Designing an antibody Fv against a NOP52 variant

The target is a nucleolar protein NOP52 variant from Hypocreales: MAATALPFIRNLASSNSKLRTQSISTLESYLSTRQTLPRDEAQKLWTGLFYALWMSDRARAQQHLADRIASLAPPDAGLESWYASFWEVISRQWSSIDALRLDKFLLLVRRLLAAQVRWAVRSGEFGLVAGVLKC

The starting Fv, numbered sequentially along each chain, is: VH: EVQLVQSGAEVKKPGESLKISCKGSGYTFTDYFIGWVRQMPGKGLEWMGFIAVEKGLTNYAPSFQGQVTISADKSISTAYLQWSSLKASDTAMYYCARIEPLGLFEDTPSWGQGTLVTVSS VL: DIQMTQSPSSLSASVGDRVTITCRASQSILDDLAWYQQKPGKAPKLLIYAASSLQSGVPSRFSGSGSGTDFTLTISSLQPEDFATYYCQQNANFRYTFGQGTKVEIK

In silico complex, binder last:
């Protein structure tokens, strides 16, 4: 946590929507090289991404943002941590999602599950999906 | 210096309306949440809910949903807690607090001094 | 939802004692945990944030530890001004849940 309190994490929580959007682009670049992704760090990143989506208030922007968040991934070596952290964070935050916001988070969940299944298929590791989802 | 200054103590009768205030200074008001905390006489701290000031988005703890209204006026850096019809069980100390979203800032919360609300026949 | 359970509910101690208060979360909250001190008639005062970070102006006899679900506030040598009620609070989700409090009384 302390070693990776990166500025883009704070900007994911910014009230300024441009800073939140820029932070997602920065995060995309950051993840692209992360072969090792600690679970605590991944959970902080997903918490910031949850908040960014929660703050989105326009229908077209919501779906685009959810799709963009769902496309974020580290290299395959970091995917177990990335997906496990997603499910932990979404579970922790689920009670915070009111009816108005439910659809965009269901879209995100569907996209993340699909990405995780595609990873399991290309890796031949179906046990990885089952173990992660049980978290 | 971050300061939250709350409106003064209130003595009310059941059925009356009330709106108490919390004025923030010394920081960018719209970057943070303003949360409200109830403390009934001799009891612990209870989280009531918050407003994300920039967009006016609220979140209420389940037991307070529909019981109070949280609002803000960005132009005067002030958040409000409001009852349409007070009950004797609303007698409590009410605190406002500046809080950060979900621990993401690692900034420290700041608290108002409290507003005592007494509701008696 | 996230429940926060403090232990003990109260304790009696003497000046100079080492005091330990625990807080348990019903699910992992990483380090998203704060400790507050409250004296009668006063607003809560932040002591510890992010589980272990000491708030500016708080004496170094206060320390916080833990992550995940189990957290501890320690007062290494209790002083007369430390007799108060202590609360933990999680800020890992929008419930911002408090523990029920621990009253520290003079023996």
């Amino acid at each position: 946590m302390a070693a990776t309190a990166l500025p883009f994490i704070r900007n994911l929580a910014s009230s300024n929507s441009k800073l939140r959007t820029q932070s997602i682009s920065t995060l995309e670049s950051y993840l692209s090289t992360r072969q090792t992704l600690p679970r605590d760090e991944a959970q902080k990143l997903w918490t910031g991404l949850f908040y960014a989506l929660w703050m989105s208030d326009r229908a077209r922007a919501q779906q685009h943002l959810a799709d963009r968040i769902a496309s974020l991934a580290p290299p395959d070596a970091g995917l177990e941590s990335w997906y496990a952290s997603f499910w932990e964070v979404i579970s922790r935050q689920w009670s915070s999602i009111d009816a108005l916001r439910l659809d965009k988070f269901l879209l995100l969940v569907r996209r993340l599950l699909a990405a995780q299944v595609r990873w399991a298929v290309r890796s031949g590791e179906f046990g990885l999906v089952a173990g992660v989802l049980k978290c | 210096e971050v300061q939250l200054v709350q409106s003064g103590a209130e003595v009310k009768k059941p059925g009356e309306s009330l709106k108490i205030s919390c004025k923030g200074s010394g920081y960018t008001f719209t970057d943070y949440f303003i949360g409200w905390v109830r403390q009934m006489p001799g009891k612990g701290l209870e989280w009531m809910g918050f407003i994300a000031v920039e967009k006016g988005l609220t979140n209420y703890a389940p037991s307070f949903q529909g019981q109070v209204t949280i609002s803000a006026d960005k132009s005067i850096s002030t958040a409000y807690l409001q009852w349409s019809s007070l009950k004797a069980s609303d007698t409590a100390m009410y605190y406002c607090a500046r809080i950060e979203p979900l621990g993401l800032f690692e900034d420290t919360p700041s608290w108002g001094q409290g507003t005592l609300v007494t509701v008696s026949s | 939802d996230i429940q926060m359970t403090q232990s003990p509910s109260s304790l009696s101690a003497s000046v100079g004692d080492r005091v330990t208060i625990t807080c348990r979360a019903s699910q992992s909250i990483l380090d998203d945990l704060a400790w507050y001190q409250q004296k009668p008639g006063k607003a809560p005062k932040l002591l510890i944030y992010a589980a272990s970070s000491l708030q500016s102006g708080v004496p170094s006899r206060f320390s916080g530890s833990g992550s995940g679900t189990d957290f501890t506030l320690t007062i290494s040598s209790l002083q007369p001004e430390d007799f108060a009620t202590y609360y933990c609070q999680q800020n890992a989700n929008f419930r911002y849940t408090f523990g029920q409090g621990t009253k520290v009384e003079i023996k």

All structures and binding effects here are model predictions, so experiments might show something different.

1. What does heavy-chain G103P do in CDR-H3? The variant scores far below the starting design. Gly103 only grazes the target's Lys44, and the proline cannot be placed reliably. The loop may need glycine's backbone freedom, though the contacts cannot confirm this.

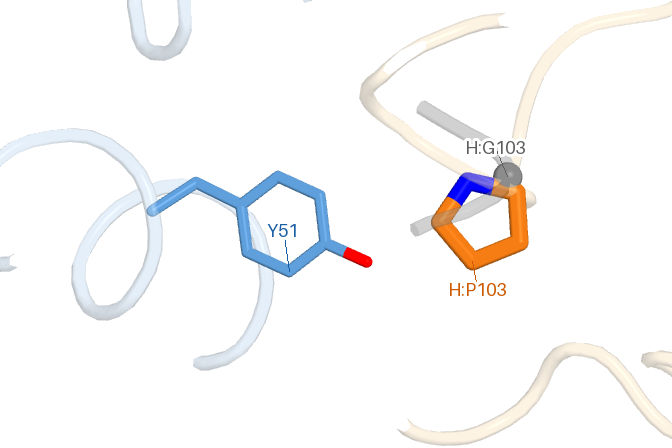
Heavy-chain G103P is shown near target Tyr51, with the old side chain gray, the new one orange and target residues blue. Throughout, dashed lines are the polar contacts of just the one model drawn; only those that persist from model to model count as bonds in the text.

2. How does light-chain L30Y fare in CDR-L1? It scores below the starting design. Like leucine, tyrosine rests against target Gln43, and it adds hydrogen bonds to Gln43 and Glu88. However, light-chain Ser28 loses its backbone hydrogen bond to target Arg92, and heavy-chain Lys55 leaves target Met55. Accommodating the ring may cost more than it gains.

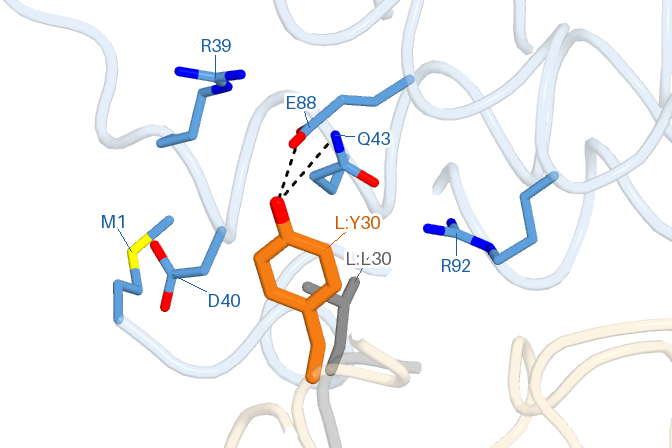
Light-chain L30Y appears with target residues including Gln43, Glu88 and Arg92.

3. What happens with light-chain N93G in CDR-L3? This variant scores below the starting design. Asn93 lies against target Arg92 and hydrogen-bonds to its backbone, whereas glycine merely brushes target Gln93. The amide side chain probably helps anchor this loop.

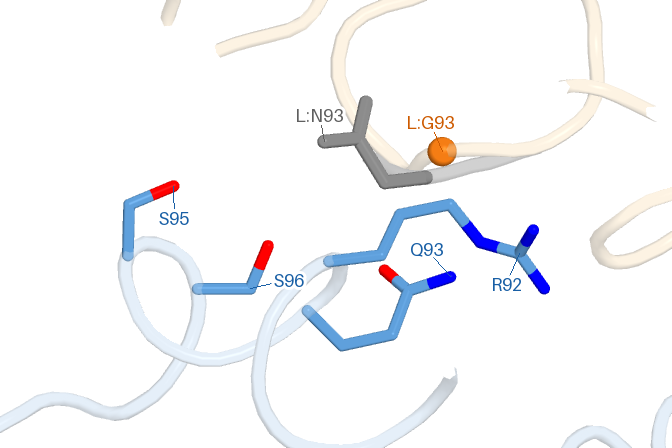
Light-chain N93G is drawn with target Arg92, Gln93, Ser95 and Ser96.

4. What is the effect of heavy-chain D107M in CDR-H3? It scores above the starting design and becomes the running best. Asp107's salt bridge to target Arg10 disappears, and methionine finds no lasting partner. Elsewhere, heavy-chain Thr30 and Asp31 gain backbone hydrogen bonds to the target's Ser14–Asn16 loop, while some packing is lost. The benefit may therefore come indirectly, from a shift in how the antibody sits.

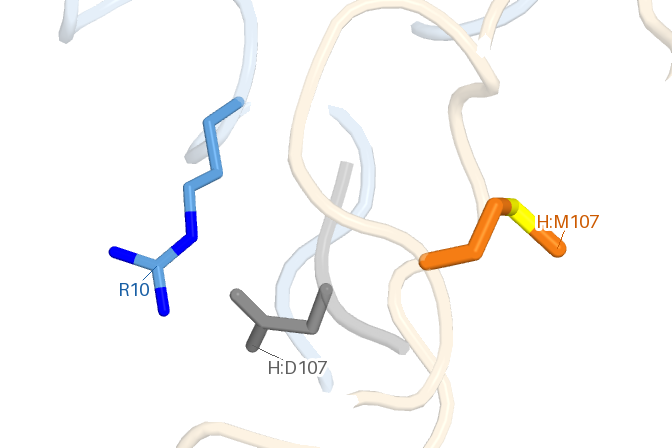
Heavy-chain D107M is shown with target Arg10.

5. Where does heavy-chain L104E, also in CDR-H3, land? It scores far below the running best. Leu104, which now nestles against target Thr4, Ile9 and Lys44, trades that packing for a salt bridge to Lys44. Heavy-chain Thr30 and Asp31 also lose hydrogen bonds to the target loop. A charge seems a poor substitute for nonpolar contact here.

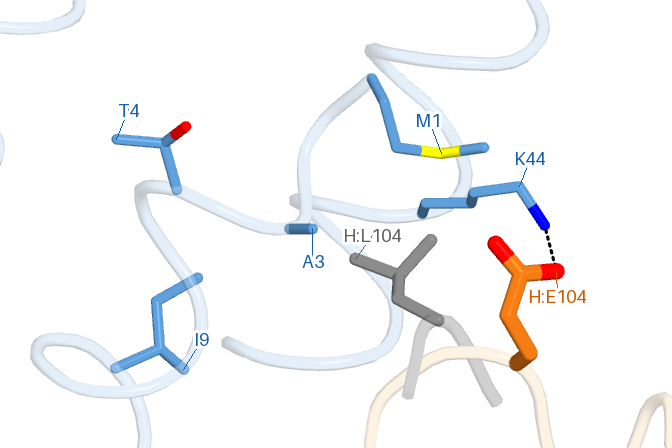
Heavy-chain L104E appears with target residues including Thr4, Ile9 and Lys44.

6. What comes of heavy-chain F33Y in CDR-H1? The variant scores above the running best, and the mutation is carried forward. The ring still meets target Ser15, Tyr51 and Met55, while the added hydroxyl hydrogen-bonds to the backbone of target Ala13. Gaining a polar contact without sacrificing packing likely explains the improvement.

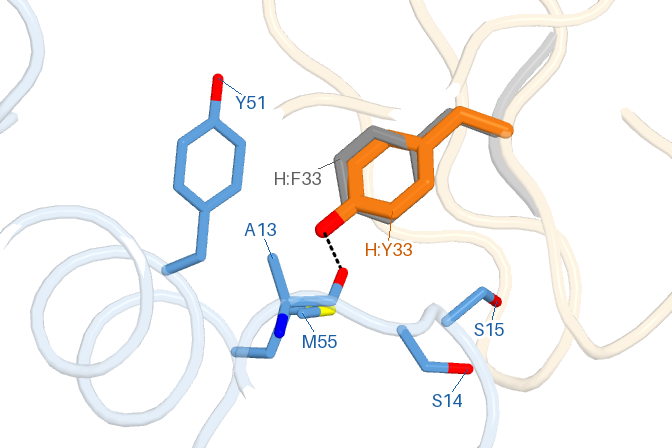
Heavy-chain F33Y is drawn with target Ala13, Ser14, Ser15, Tyr51 and Met55.

7. How does light-chain F94G in CDR-L3 compare? It scores far below the running best. Phe94 fits against target Phe50, Tyr51, Trp54, Gln93 and Ser96, whereas glycine offers only a backbone hydrogen bond to Tyr51. Heavy-chain Tyr33 also loses touch with target Tyr51. Removing the side chain probably leaves this aromatic patch poorly covered.

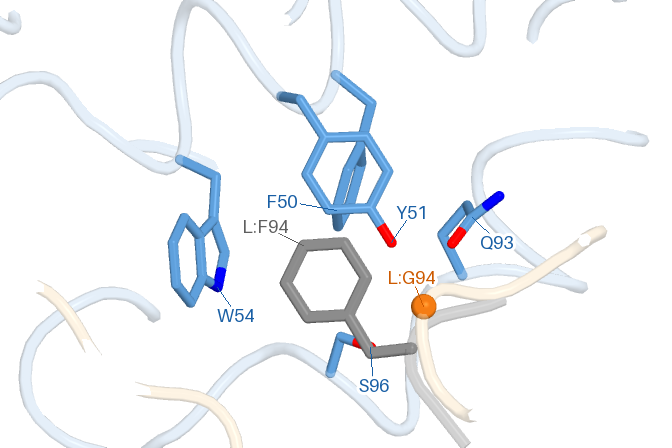
Light-chain F94G is shown with target residues including Phe50, Tyr51 and Trp54.

8. What does heavy-chain Y33N do in CDR-H1? The result scores below the running best, so Tyr33 stays. Asparagine scarcely reaches target Tyr51, giving up the ring's packing and the hydrogen bond to target Ala13. Heavy-chain Thr30 and Asp31 lose backbone bonds too. A small polar group apparently cannot replace the ring.

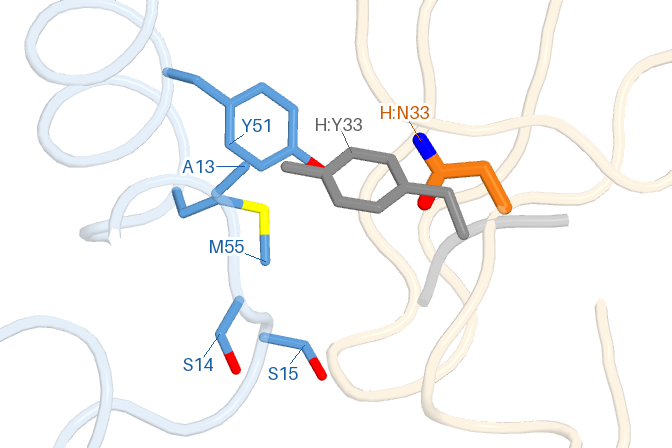
Heavy-chain Y33N appears with target residues including Ala13, Tyr51 and Met55.

9. How does heavy-chain D31E fare in CDR-H1? It scores far below the running best. Asp31 hydrogen-bonds through its backbone to target Ser14 and Ser15 and through its side chain to Asn16, and it touches Leu19. Glutamate holds no stable contact, and heavy-chain Thr30 loses its bonds as well. Since the charge is unchanged, the extra length is the likely problem.

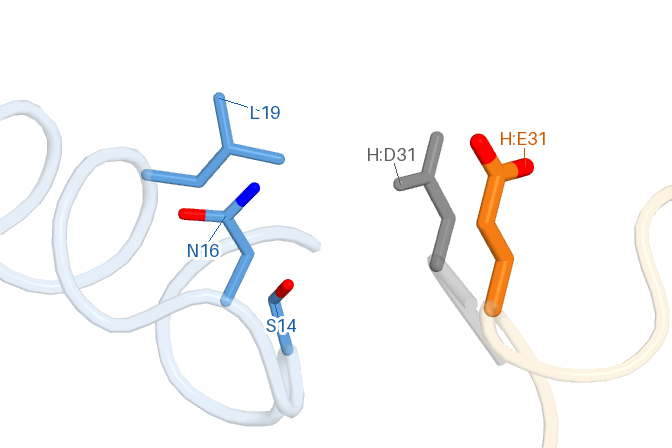
Heavy-chain D31E is drawn with target Ser14, Asn16 and Leu19.

10. What happens with light-chain F94L in CDR-L3? It scores about level with the running best and is not kept. Leucine still covers target Phe50, Tyr51, Trp54 and Ser96, and its backbone hydrogen-bonds to Gln93. This suggests that the position needs hydrophobic bulk, which need not be aromatic.

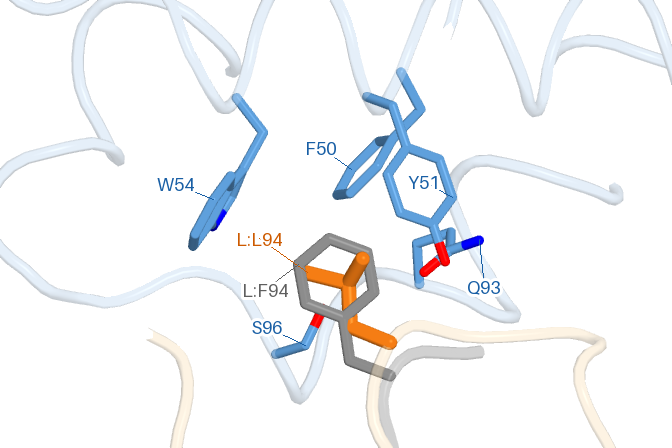
Light-chain F94L is shown with target Phe50, Tyr51, Trp54, Gln93 and Ser96.

11. What is the effect of light-chain L30M in CDR-L1? The variant roughly ties the running best, and Leu30 remains. Methionine keeps leucine's contact with target Gln43 and also reaches Asp40, which seems to add little.

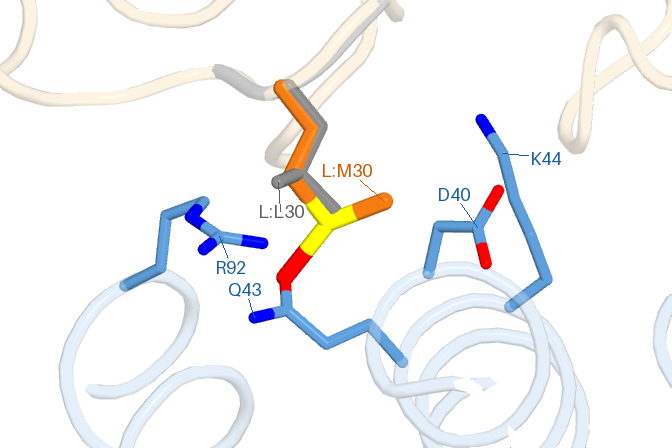
Light-chain L30M appears with target Asp40, Gln43, Lys44 and Arg92.

12. Where does heavy-chain D31Q in CDR-H1 land? This one scores far below the running best. Glutamine retains the contact with target Leu19 but loses aspartate's hydrogen bonds to Ser14, Ser15 and Asn16. Both longer replacements, charged and neutral, fare badly, which points to a close geometric fit for aspartate.

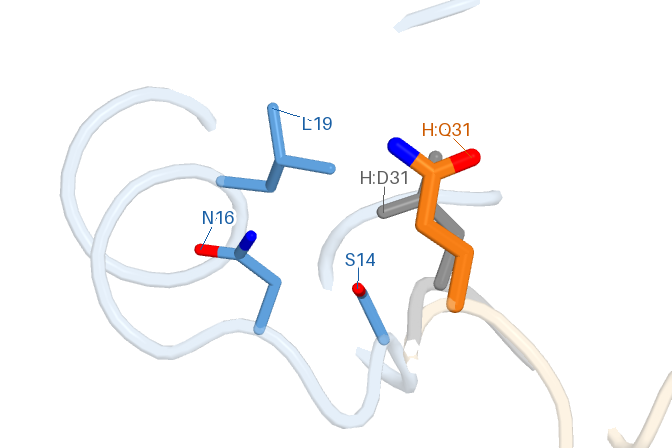
Heavy-chain D31Q is drawn with target Ser14, Asn16 and Leu19.

13. What comes of heavy-chain T30S in CDR-H1? It scores about the same as the running best, which keeps Thr30. Serine preserves the backbone hydrogen bond to target Ser15, though not the one to Asn16. Because this position works through its backbone, threonine's methyl group may matter little.

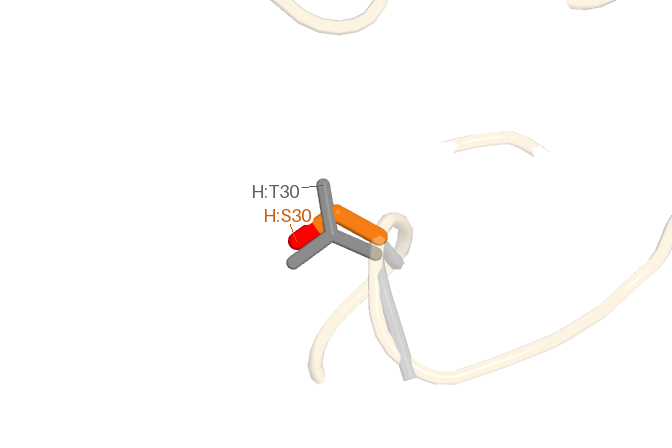
Heavy-chain T30S is shown with no target residue close enough to draw.

14. How does heavy-chain E54K in CDR-H2 compare? The variant scores far below the running best. Glu54 lies along target Asn16 and Ser17, hydrogen-bonding to Ser15 and to both the backbone and side chain of Ser17. Lysine only leans on Ser15, and heavy-chain Thr30 and Asp31 lose bonds to the same loop. Replacing a hydrogen-bond acceptor with a positively charged donor probably unsettles the whole network.

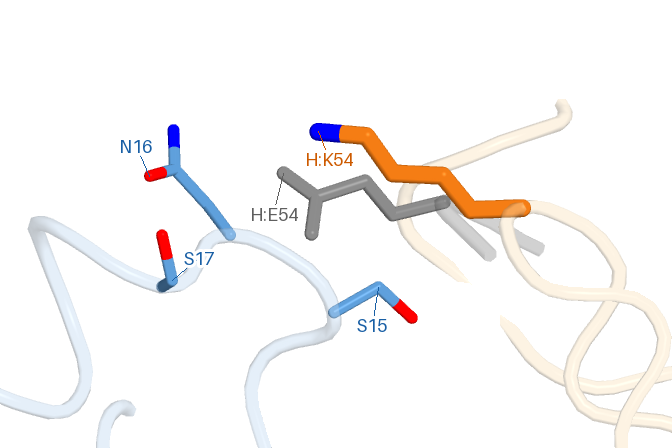
Heavy-chain E54K appears with target Ser15, Asn16 and Ser17.

15. What does heavy-chain A52Q do in CDR-H2? It scores far below the running best. Alanine just skims target Ser15 and Met55. Glutamine makes fuller contact with both, but heavy-chain Thr30 and Asp31 lose backbone bonds to the target loop. The larger side chain may wedge the two surfaces apart.

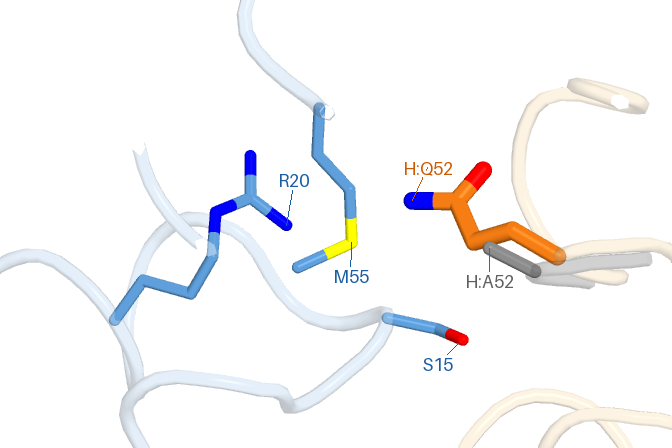
Heavy-chain A52Q is drawn with target Ser15, Arg20 and Met55.

16. How does light-chain F94M fare in CDR-L3? It scores above the running best and takes its place. Methionine keeps phenylalanine's contacts with target Phe50, Tyr51, Trp54 and Ser96, dropping the one with Gln93. The contacts alone do not explain the gain, although a flexible hydrophobic chain may settle more easily among the rings.

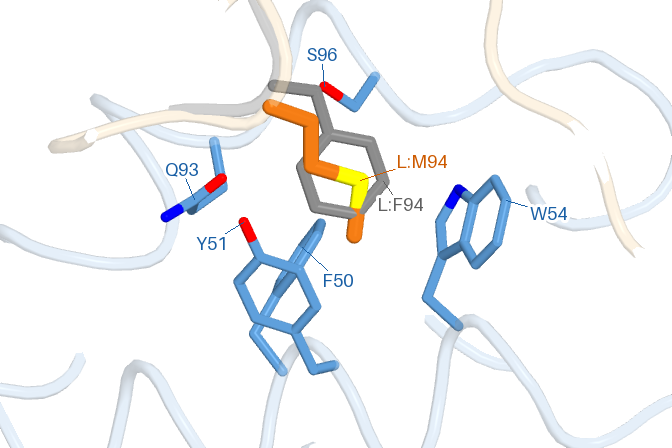
Light-chain F94M is shown with target Phe50, Tyr51, Trp54, Gln93 and Ser96.

17. What happens with light-chain D31E in CDR-L1? It scores about level with the running best and is not adopted. Aspartate touches target Met1 and forms a salt bridge with Lys44, while glutamate makes no persistent contact. Those interactions seem dispensable, perhaps because light-chain Asp32 also pairs with target Lys44.

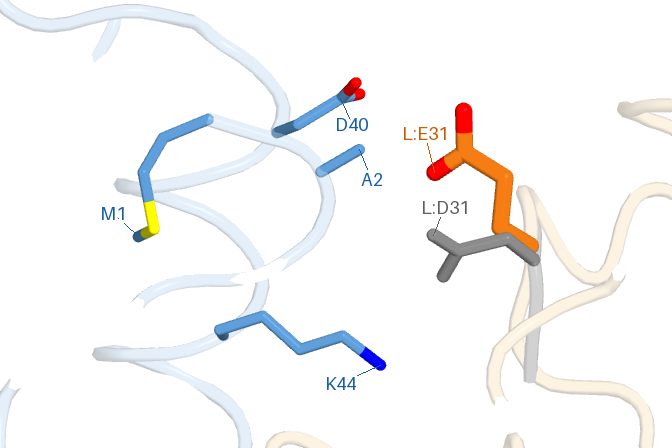
Light-chain D31E appears with target Met1, Ala2, Asp40 and Lys44.

The overall best design carries heavy-chain F33Y+D107M and light-chain F94M. It scores far above the starting design, and its interface is predicted with confidence. Its sequence is: VH: EVQLVQSGAEVKKPGESLKISCKGSGYTFTDYYIGWVRQMPGKGLEWMGFIAVEKGLTNYAPSFQGQVTISADKSISTAYLQWSSLKASDTAMYYCARIEPLGLFEMTPSWGQGTLVTVSS VL: DIQMTQSPSSLSASVGDRVTITCRASQSILDDLAWYQQKPGKAPKLLIYAASSLQSGVPSRFSGSGSGTDFTLTISSLQPEDFATYYCQQNANMRYTFGQGTKVEIK

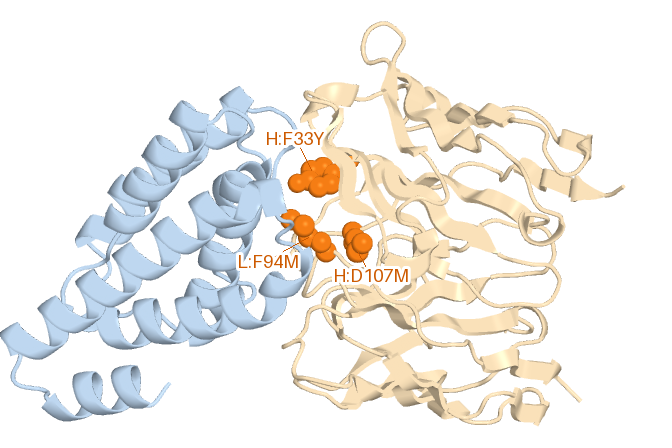
The whole final complex shows the target in pale blue and the binder in pale orange, with side chains that differ from the start as orange spheres.

The predictions favor a binder that grips the target's Ala13–Ser17 stretch with hydrogen bonds. On the heavy chain, that means a short aspartate at 31, tyrosine's ring and hydroxyl at 33 and a glutamate at 54, with a small residue at 52 to leave room. They also favor covering the target's Phe50, Tyr51 and Trp54 with a sizeable hydrophobic side chain at light-chain 94, where methionine leads phenylalanine and leucine. Beside it, light-chain Asn93 supplies an amide for the backbone of target Arg92. In CDR-H3, the preferred residues are glycine at 103, leucine at 104 and methionine over aspartate at 107.

For predicted binding, the heavy-chain changes to avoid are a longer side chain at 31, loss of the ring at 33, bulk at 52, charge reversal at 54, proline at 103 and an acid at 104. On the light chain, avoid glycine at 93 or 94 and tyrosine at 30. Judge any new contact by what happens around it, especially to the hydrogen bonds between CDR-H1 and the target loop.